# Mutating a minibinder against glutaredoxin

The target was glutaredoxin: MELKEQIINDIKTNSIMLYMKGTPEMPQCGFSNAVVQVLNHYGVEYNSTNVLADPEIRVKLSEYSNWPTIPQLFVKGELIGGADIAMELHNNGQLLDILDSPGEKIE

The starting minibinder was: ESENRRAARRFARVLAKYEFRAAKAVRRLIREVGNPTPEQIRNVLLSKFDPEDAEILFEMYLKALQ

Here is the predicted structure of the unmutated complex.
Amino acid sequence: MELKEQIINDIKTNSIMLYMKGTPEMPQCGFSNAVVQVLNHYGVEYNSTNVLADPEIRVKLSEYSNWPTIPQLFVKGELIGGADIAMELHNNGQLLDILDSPGEKIE
Amino acid sequence: ESENRRAARRFARVLAKYEFRAAKAVRRLIREVGNPTPEQIRNVLLSKFDPEDAEILFEMYLKALQ
């Protein structure tokens, strides 16, 4: 099974999918930790992949998403953004609606 | 308008899709200095991203400068 196909499948089959540096239990960068802390605040279930486990993961991910930085947060198959956007949506009260809704709209 | 200022504005538009605070910081830099140097752009990126990610984004900025 090709790595890029596995990445695409994980994004499409998980309602919330996080690509990060490290794991939720042991984040390896502050920006990845920030997204983990925000998601944990809401108590939502999510899946994650540690891009540090295999350098090809972020290469194939960035080819698919057309965005080069980590973390990358996907909701319902759509790239929402990185730590900056996740924190802003959290601070303005919009993130939970996105995590629970089917759309890409930000209110 | 100089090439640096124009490239920085285009770069901020690209950033705004997924990293709007970084885009805002670049726009603020343009407002404060007018014609930001590549090093000033790089320093903003380093303040918002891990070094590896900041370098990848800086290469995108250099392409916009061309």

All structures and binding effects here are model predictions, so experiments might show something different.

## Variant 1: F20W, E52D, D53W

In the starting binder, F20 lay against target I85 and E88, and E52 formed a salt bridge with target R58. D53 paired with target K21 and R58 and touched T69. With F20W, E52D and D53W, predicted affinity fell sharply.

The model could not place this variant reliably. Burying tryptophan where an acid had met positive charges was a plausible cause, though the mutations were not separated.

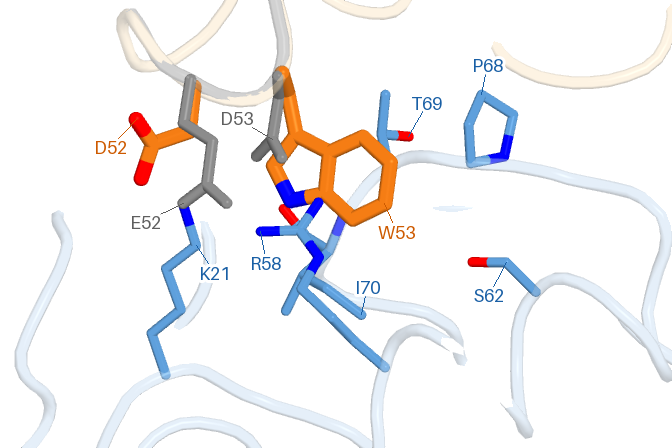
D53W and E52D overlaid on the earlier pose near target K21, R58 and T69, with old side chains gray, new ones orange and target residues blue. Dashes in these pictures mark polar contacts in a single prediction; the text counts only contacts that most of the models share.

## Variant 2: V14A, E19N, D53S

V14A and E19N altered residues that rested on target W67, while D53S removed the acid facing target K21 and R58. Computed binding went far below that of the starting design.

No dependable complex emerged. Serine is small, so if position 53 was responsible, lost charge was a likelier reason than crowding.

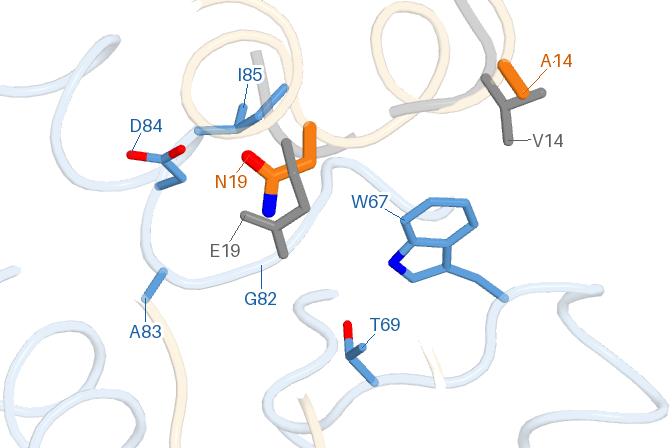
E19N and V14A overlaid on the earlier pose near target W67, T69 and D84.

## Variant 3: F20R, E52D, E59Q

F20R replaced the ring beside target I85 and E88, E52D shortened the acid paired with target R58, and E59Q changed a residue without lasting target contact. The modelled interface improved, and this variant became the running best.

R20 made a salt bridge with target E88 and a backbone hydrogen bond to D84. D52 reached target K21 as well as R58, and Q59 stayed uninvolved. Elsewhere, binder E19 gained a hydrogen bond to target T69, F49 met target F31, Y18 moved from target L79 and G81 to P68, and V14 left target W67. Better charge pairing probably contributed, although no single mutation could be credited.

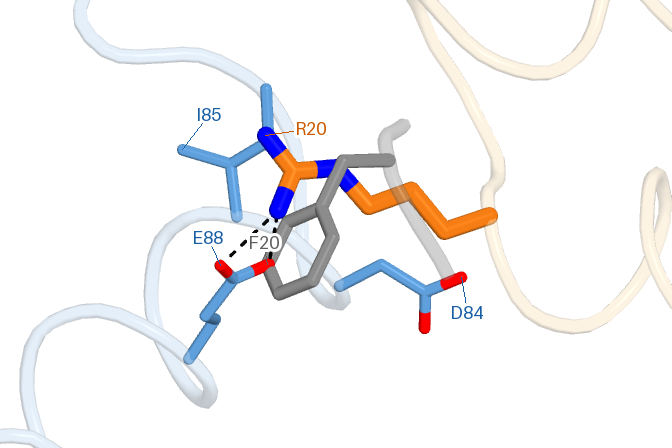
F20R beside target D84, I85 and E88.

## Variant 4: D50I, D53L

D50I and D53L made two acids hydrophobic. Both had paired with target K21, and D53 had also engaged target R58, T69 and the backbone of I70. The result was a large predicted loss against the running best.

The binder's position became uncertain. Leucine is close to aspartate in shape but can form neither side-chain hydrogen bonds nor salt bridges, which suggested that shape alone was insufficient here.

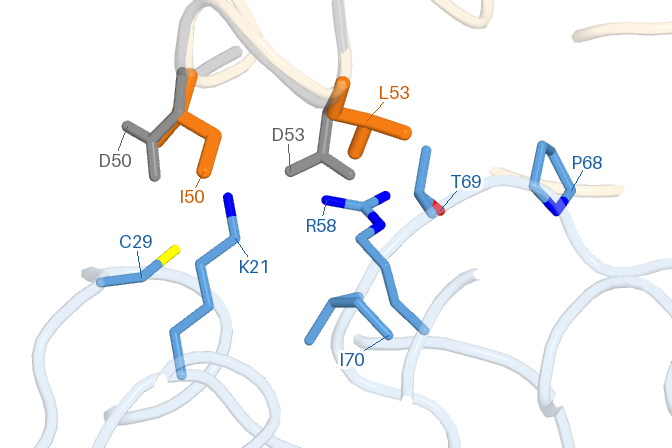
D53L and D50I overlaid on the earlier pose near target K21, R58 and I70.

## Variant 5: D50T, D52E, I56T

D50T removed a partner of target K21, D52E lengthened the acid between target K21 and R58, and I56T made a contact with target P68 more polar. The predicted effect was strongly negative.

There was no trustworthy structure to inspect, even though D53 remained. Because the starting design had docked with E52, the threonines seemed likelier causes, perhaps through lost charge and reduced hydrophobic cover.

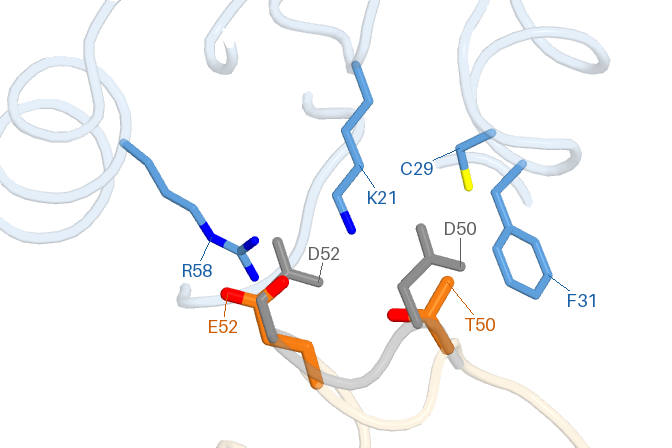
D52E and D50T near target K21, F31 and R58.

## Variant 6: Y18E, D53A

Binder Y18 had leaned on target W67 and P68, and D53 had bridged target K21 and R58. After Y18E and D53A, the modelled interface deteriorated severely.

The new contacts could not be established. The variant gave up both an aromatic surface and a well-paired charge, and either might have accounted for the result.

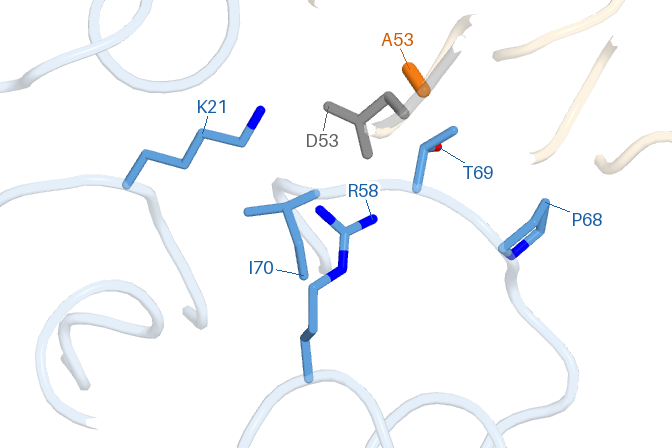
D53A overlaid on the earlier pose among target K21, R58, T69 and I70.

## Variant 7: R20F, R21S, M60I

R20F and R21S removed arginines paired with target E88 and D84, respectively, and M60I altered a contact with target P68. Predicted affinity was essentially unchanged, and the mutations were not kept.

F20 settled against target I85, while S21 only grazed target D84 and I60 hardly reached target P68. Binder E19 picked up target W67, F49 shifted from target F31 to T69, D50 met target F31, and Y18 left target P68. The arginine salt bridges appeared dispensable in this combination, though opposing effects may have cancelled.

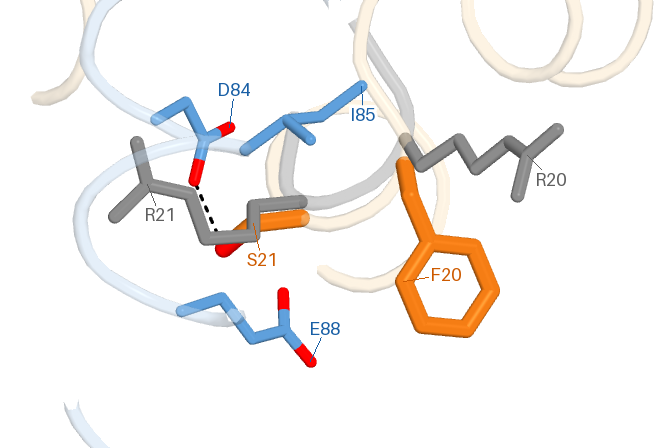
R20F and R21S near target D84, I85 and E88, with the old binder overlaid on the new pose.

## Variant 8: R21W, D53V

R21W replaced the arginine bonded to target D84, and D53V replaced the acid between target K21 and R58. Computed binding went down steeply.

The model found no convincing arrangement. Since position 21 had just lost its charge without net harm, suspicion fell on D53V, although tryptophan's bulk could also have mattered.

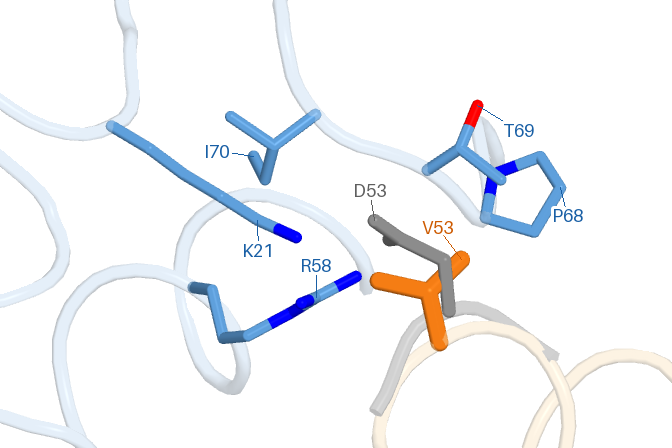
D53V overlaid on the earlier pose near target K21, R58 and T69.

## Variant 9: R21S, F49K

Binder R21 had held target D84 by a salt bridge and a backbone hydrogen bond, and loop residue F49 had rested on target F31. R21S with F49K produced a large predicted gain and became the running best.

S21 kept the backbone bond, which needs no long side chain, and K49 only brushed target F31. Binder V14 returned to target W67 and Y18 settled on target L79 and I80, while Y18 and L57 left target P68. The benefit may have come from better seating of the binder's first helix, since neither mutated residue gained contacts. R21S had also appeared in the neutral variant 7, but with different partners, so its share remained unclear.

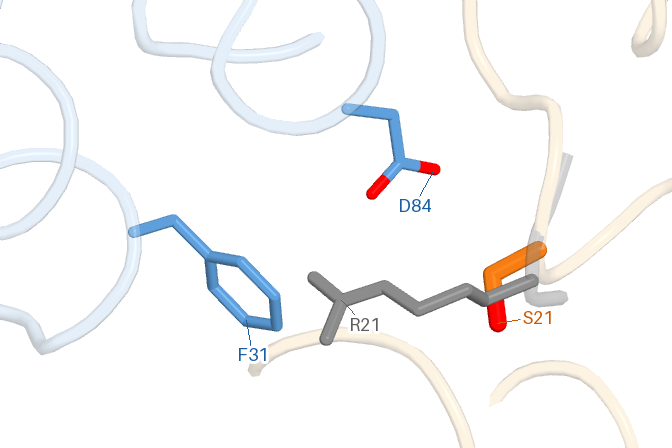
R21S shown with target D84 and F31.

## Variant 10: V14G, L15I

V14G and L15I changed the first helix, where V14 sat against target W67 and L15 just reached it. Predicted affinity fell relative to the running best.

I15 made fuller contact with target W67, but G14 nearly lost it. The exchange apparently did not pay, and glycine's flexibility may also have weakened the helix.

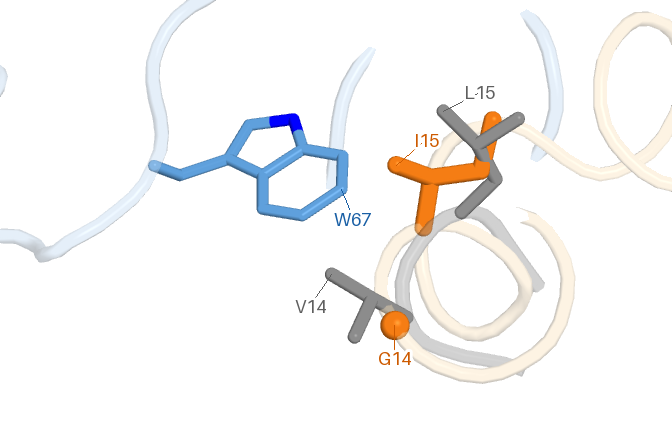
V14G and L15I beside target W67.

## Variant 11: Y18Q, K48R

Y18Q replaced a ring that spanned target W67, L79, I80 and G81, and K48R altered a residue at the edge of target F31. The modelled interface deteriorated greatly.

Q18 retained only target W67, and R48 remained peripheral. A new hydrogen bond from binder E19 to target W67 did not compensate. Glutamine probably lacked the broad, flat surface needed to cover the target strand.

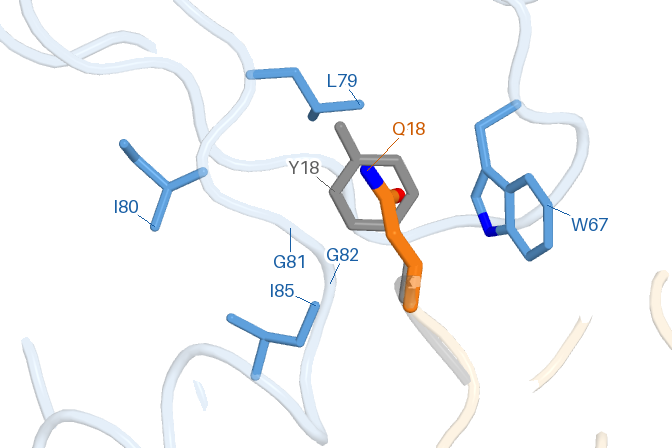
Y18Q near target W67, L79, I80 and G81.

## Variant 12: E19D, R20M, D52A

E19D shortened a residue that touched target W67 and hydrogen-bonded to T69. R20M removed the charge paired with target E88, and D52A the charge paired with target K21 and R58. Together they gave a heavy predicted loss.

No binding geometry could be assigned with confidence. Weakening polar contacts on both sides of the site at once was a reasonable explanation.

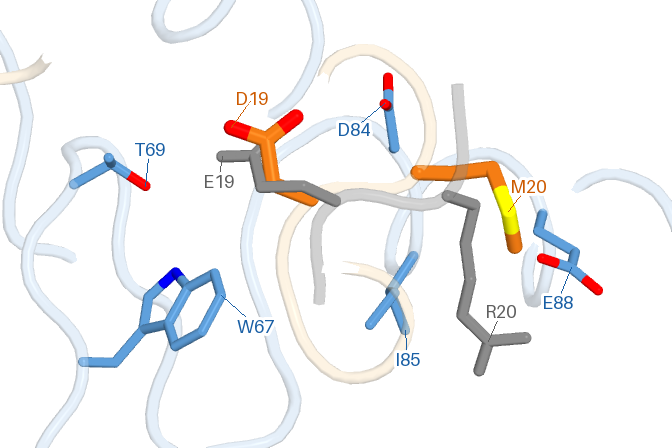
E19D and R20M near target W67, T69, D84 and E88.

## Variant 13: S21D, L57T

Binder S21 had made a backbone hydrogen bond to target D84, and L57 had lain against target T69. With S21D and L57T, computed binding went down by a wide margin.

D21 kept the bond but pressed a negative charge against target D84, and T57 scarcely reached target T69. Binder E19 moved away from target D84 and bonded to target W67, while D50 met target C29. Charge repulsion, lost packing or both likely outweighed these adjustments.

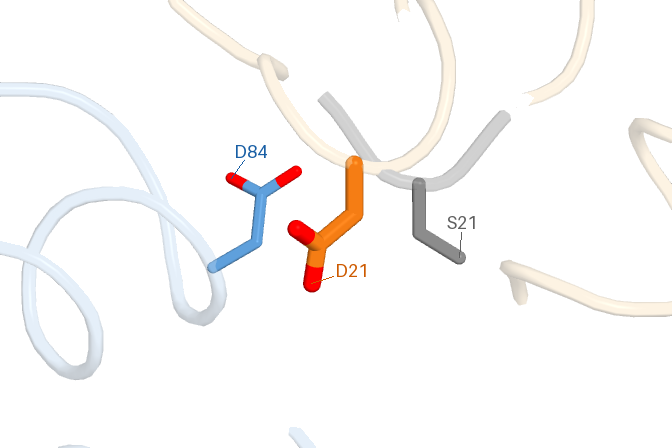
S21D beside target D84.

## Variant 14: Y18I, D50I, D53Y

Y18I replaced the ring covering target W67 and the L79 to G81 strand, while D50I and D53Y removed acids paired with target K21. Predicted affinity dropped far below the running best.

The complex was too uncertain to interpret. Each position had figured in earlier losses, so damage to both the aromatic and the charged patch was plausible.

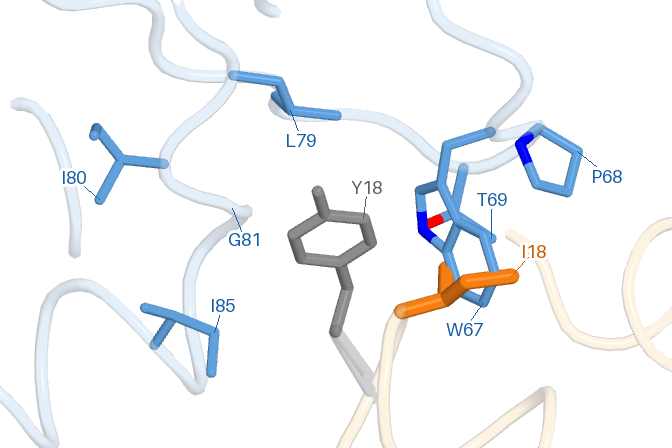
Y18I overlaid on the earlier pose near target W67, L79, I80 and G81.

## Variant 15: Y18F, D53N, L57H

Y18F took the hydroxyl off the ring by the target strand, D53N neutralized the acid facing target K21 and R58, and L57H changed a contact with target T69. The predicted effect was sharply negative.

The binder found no reliable placement. Asparagine preserves aspartate's size and some hydrogen bonding, which again pointed toward charge at position 53, although the other mutations could not be cleared.

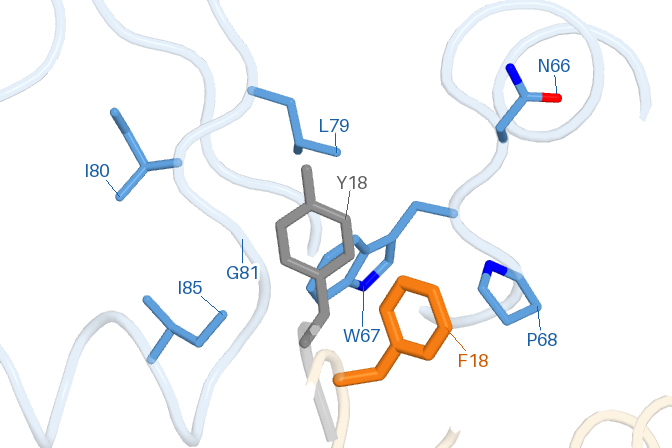
Y18F near target W67, P68, L79 and I80.

## Variant 16: E19N, R20Y

Binder E19 had hydrogen-bonded to target T69 and touched W67, and R20 had engaged target D84, I85 and E88. E19N with R20Y brought a large predicted loss.

N19 made only glancing contact with target T69 and D84, as did Y20 with D84, and binder Y18 lost target I80. An aromatic residue at position 20 had been tolerated in variant 7, so the shorter side chain at 19, or the combination, may have loosened this turn.

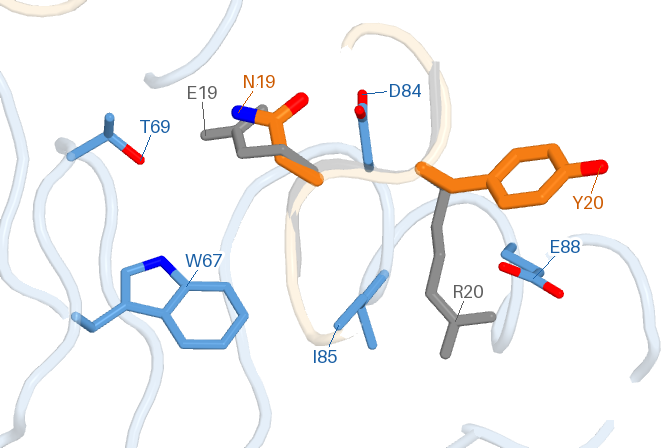
E19N and R20Y near target T69, D84, I85 and E88.

## Variant 17: L46F, A64E

L46F in the binder's third helix and A64E in its fourth changed residues with no persistent target contact. Predicted affinity rose, and both were carried into the running best.

Neither new side chain engaged the target steadily, so the contacts did not explain the gain. An effect on the binder's own packing or overall charge was possible.

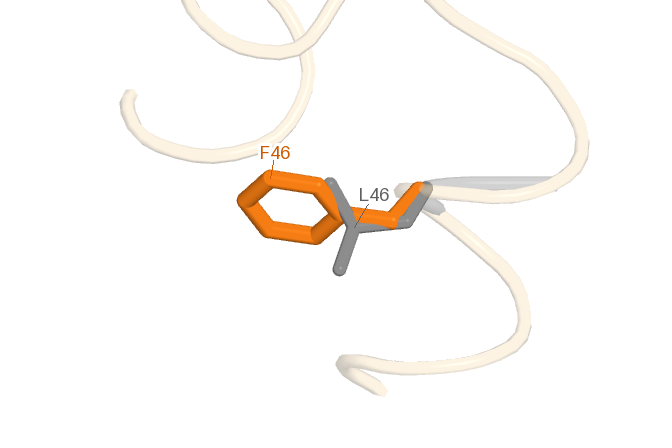
L46F, with no target residue near enough to be drawn.

## Variant 18: K49H, M60I

K49H replaced a lysine that skimmed target F31, and M60I replaced a methionine resting on target P68. Computed binding went down markedly, and the running best stood.

H49 lay against target F31 and I60 still met target P68. However, binder V14 lost target W67, Y18 lost target I80, and D50 lost target F31. Closer contact at 49 may have shifted the binder at the expense of other positions, though a contribution from M60I was not excluded.

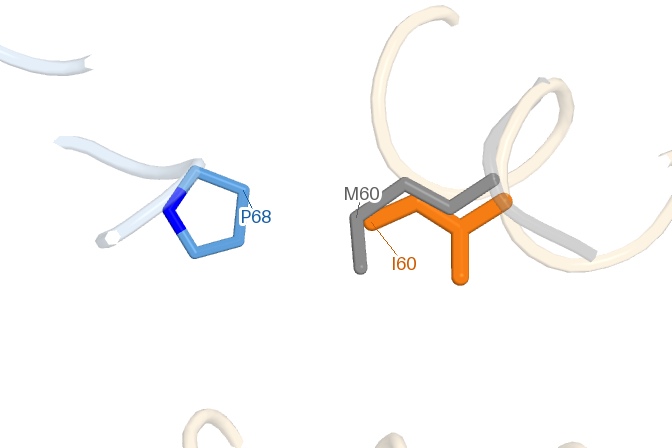
M60I beside target P68.

## The final design and what the target favors

The best design overall was variant 17: ESENRRAARRFARVLAKYERSAAKAVRRLIREVGNPTPEQIRNVLFSKKDPDDAEILFQMYLKELQ

It carried F20R, R21S, L46F, F49K, E52D, E59Q and A64E. Its interface was modelled with confidence, and its predicted binding was far better than at the start.

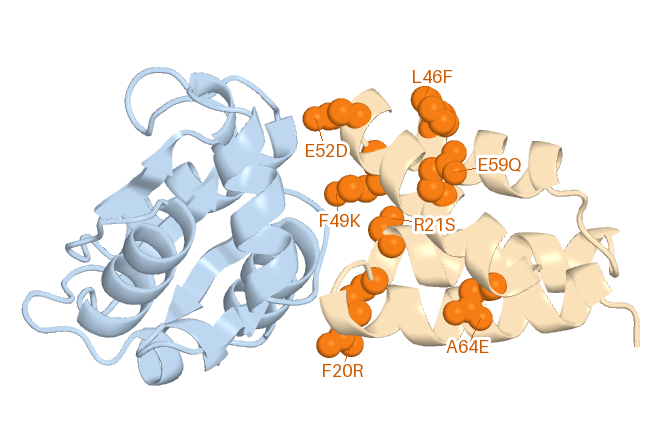
The final complex, with the target pale blue, the binder pale orange and side chains that differ from the start as orange spheres.

The predictions favored an acidic cluster on the binder, with D50, D52 and D53 around target K21 and the last two also reaching target R58. D53 had the strongest support: every variant that replaced it lost a reliable placement, although none changed it alone.

They also favored hydrophobic cover nearby. Binder Y18 spanned target W67 and the L79 to G81 strand, V14 met target W67, I56 and M60 covered target P68, and L57 lay on target T69. At the turn into the second helix, the preferred combination was E19 bonded to target T69, R20 paired with target E88, and a small, neutral S21, with backbone hydrogen bonds from 20 and 21 to target D84. Close contact between binder position 49 and target F31 appeared unnecessary.

Changes to avoid, as inferred from these combined mutations, were neutralizing the acidic cluster, replacing Y18, shortening E19, trimming the hydrophobic side chains at 14, 56 or 57, and placing an acid at binder position 21 beside target D84.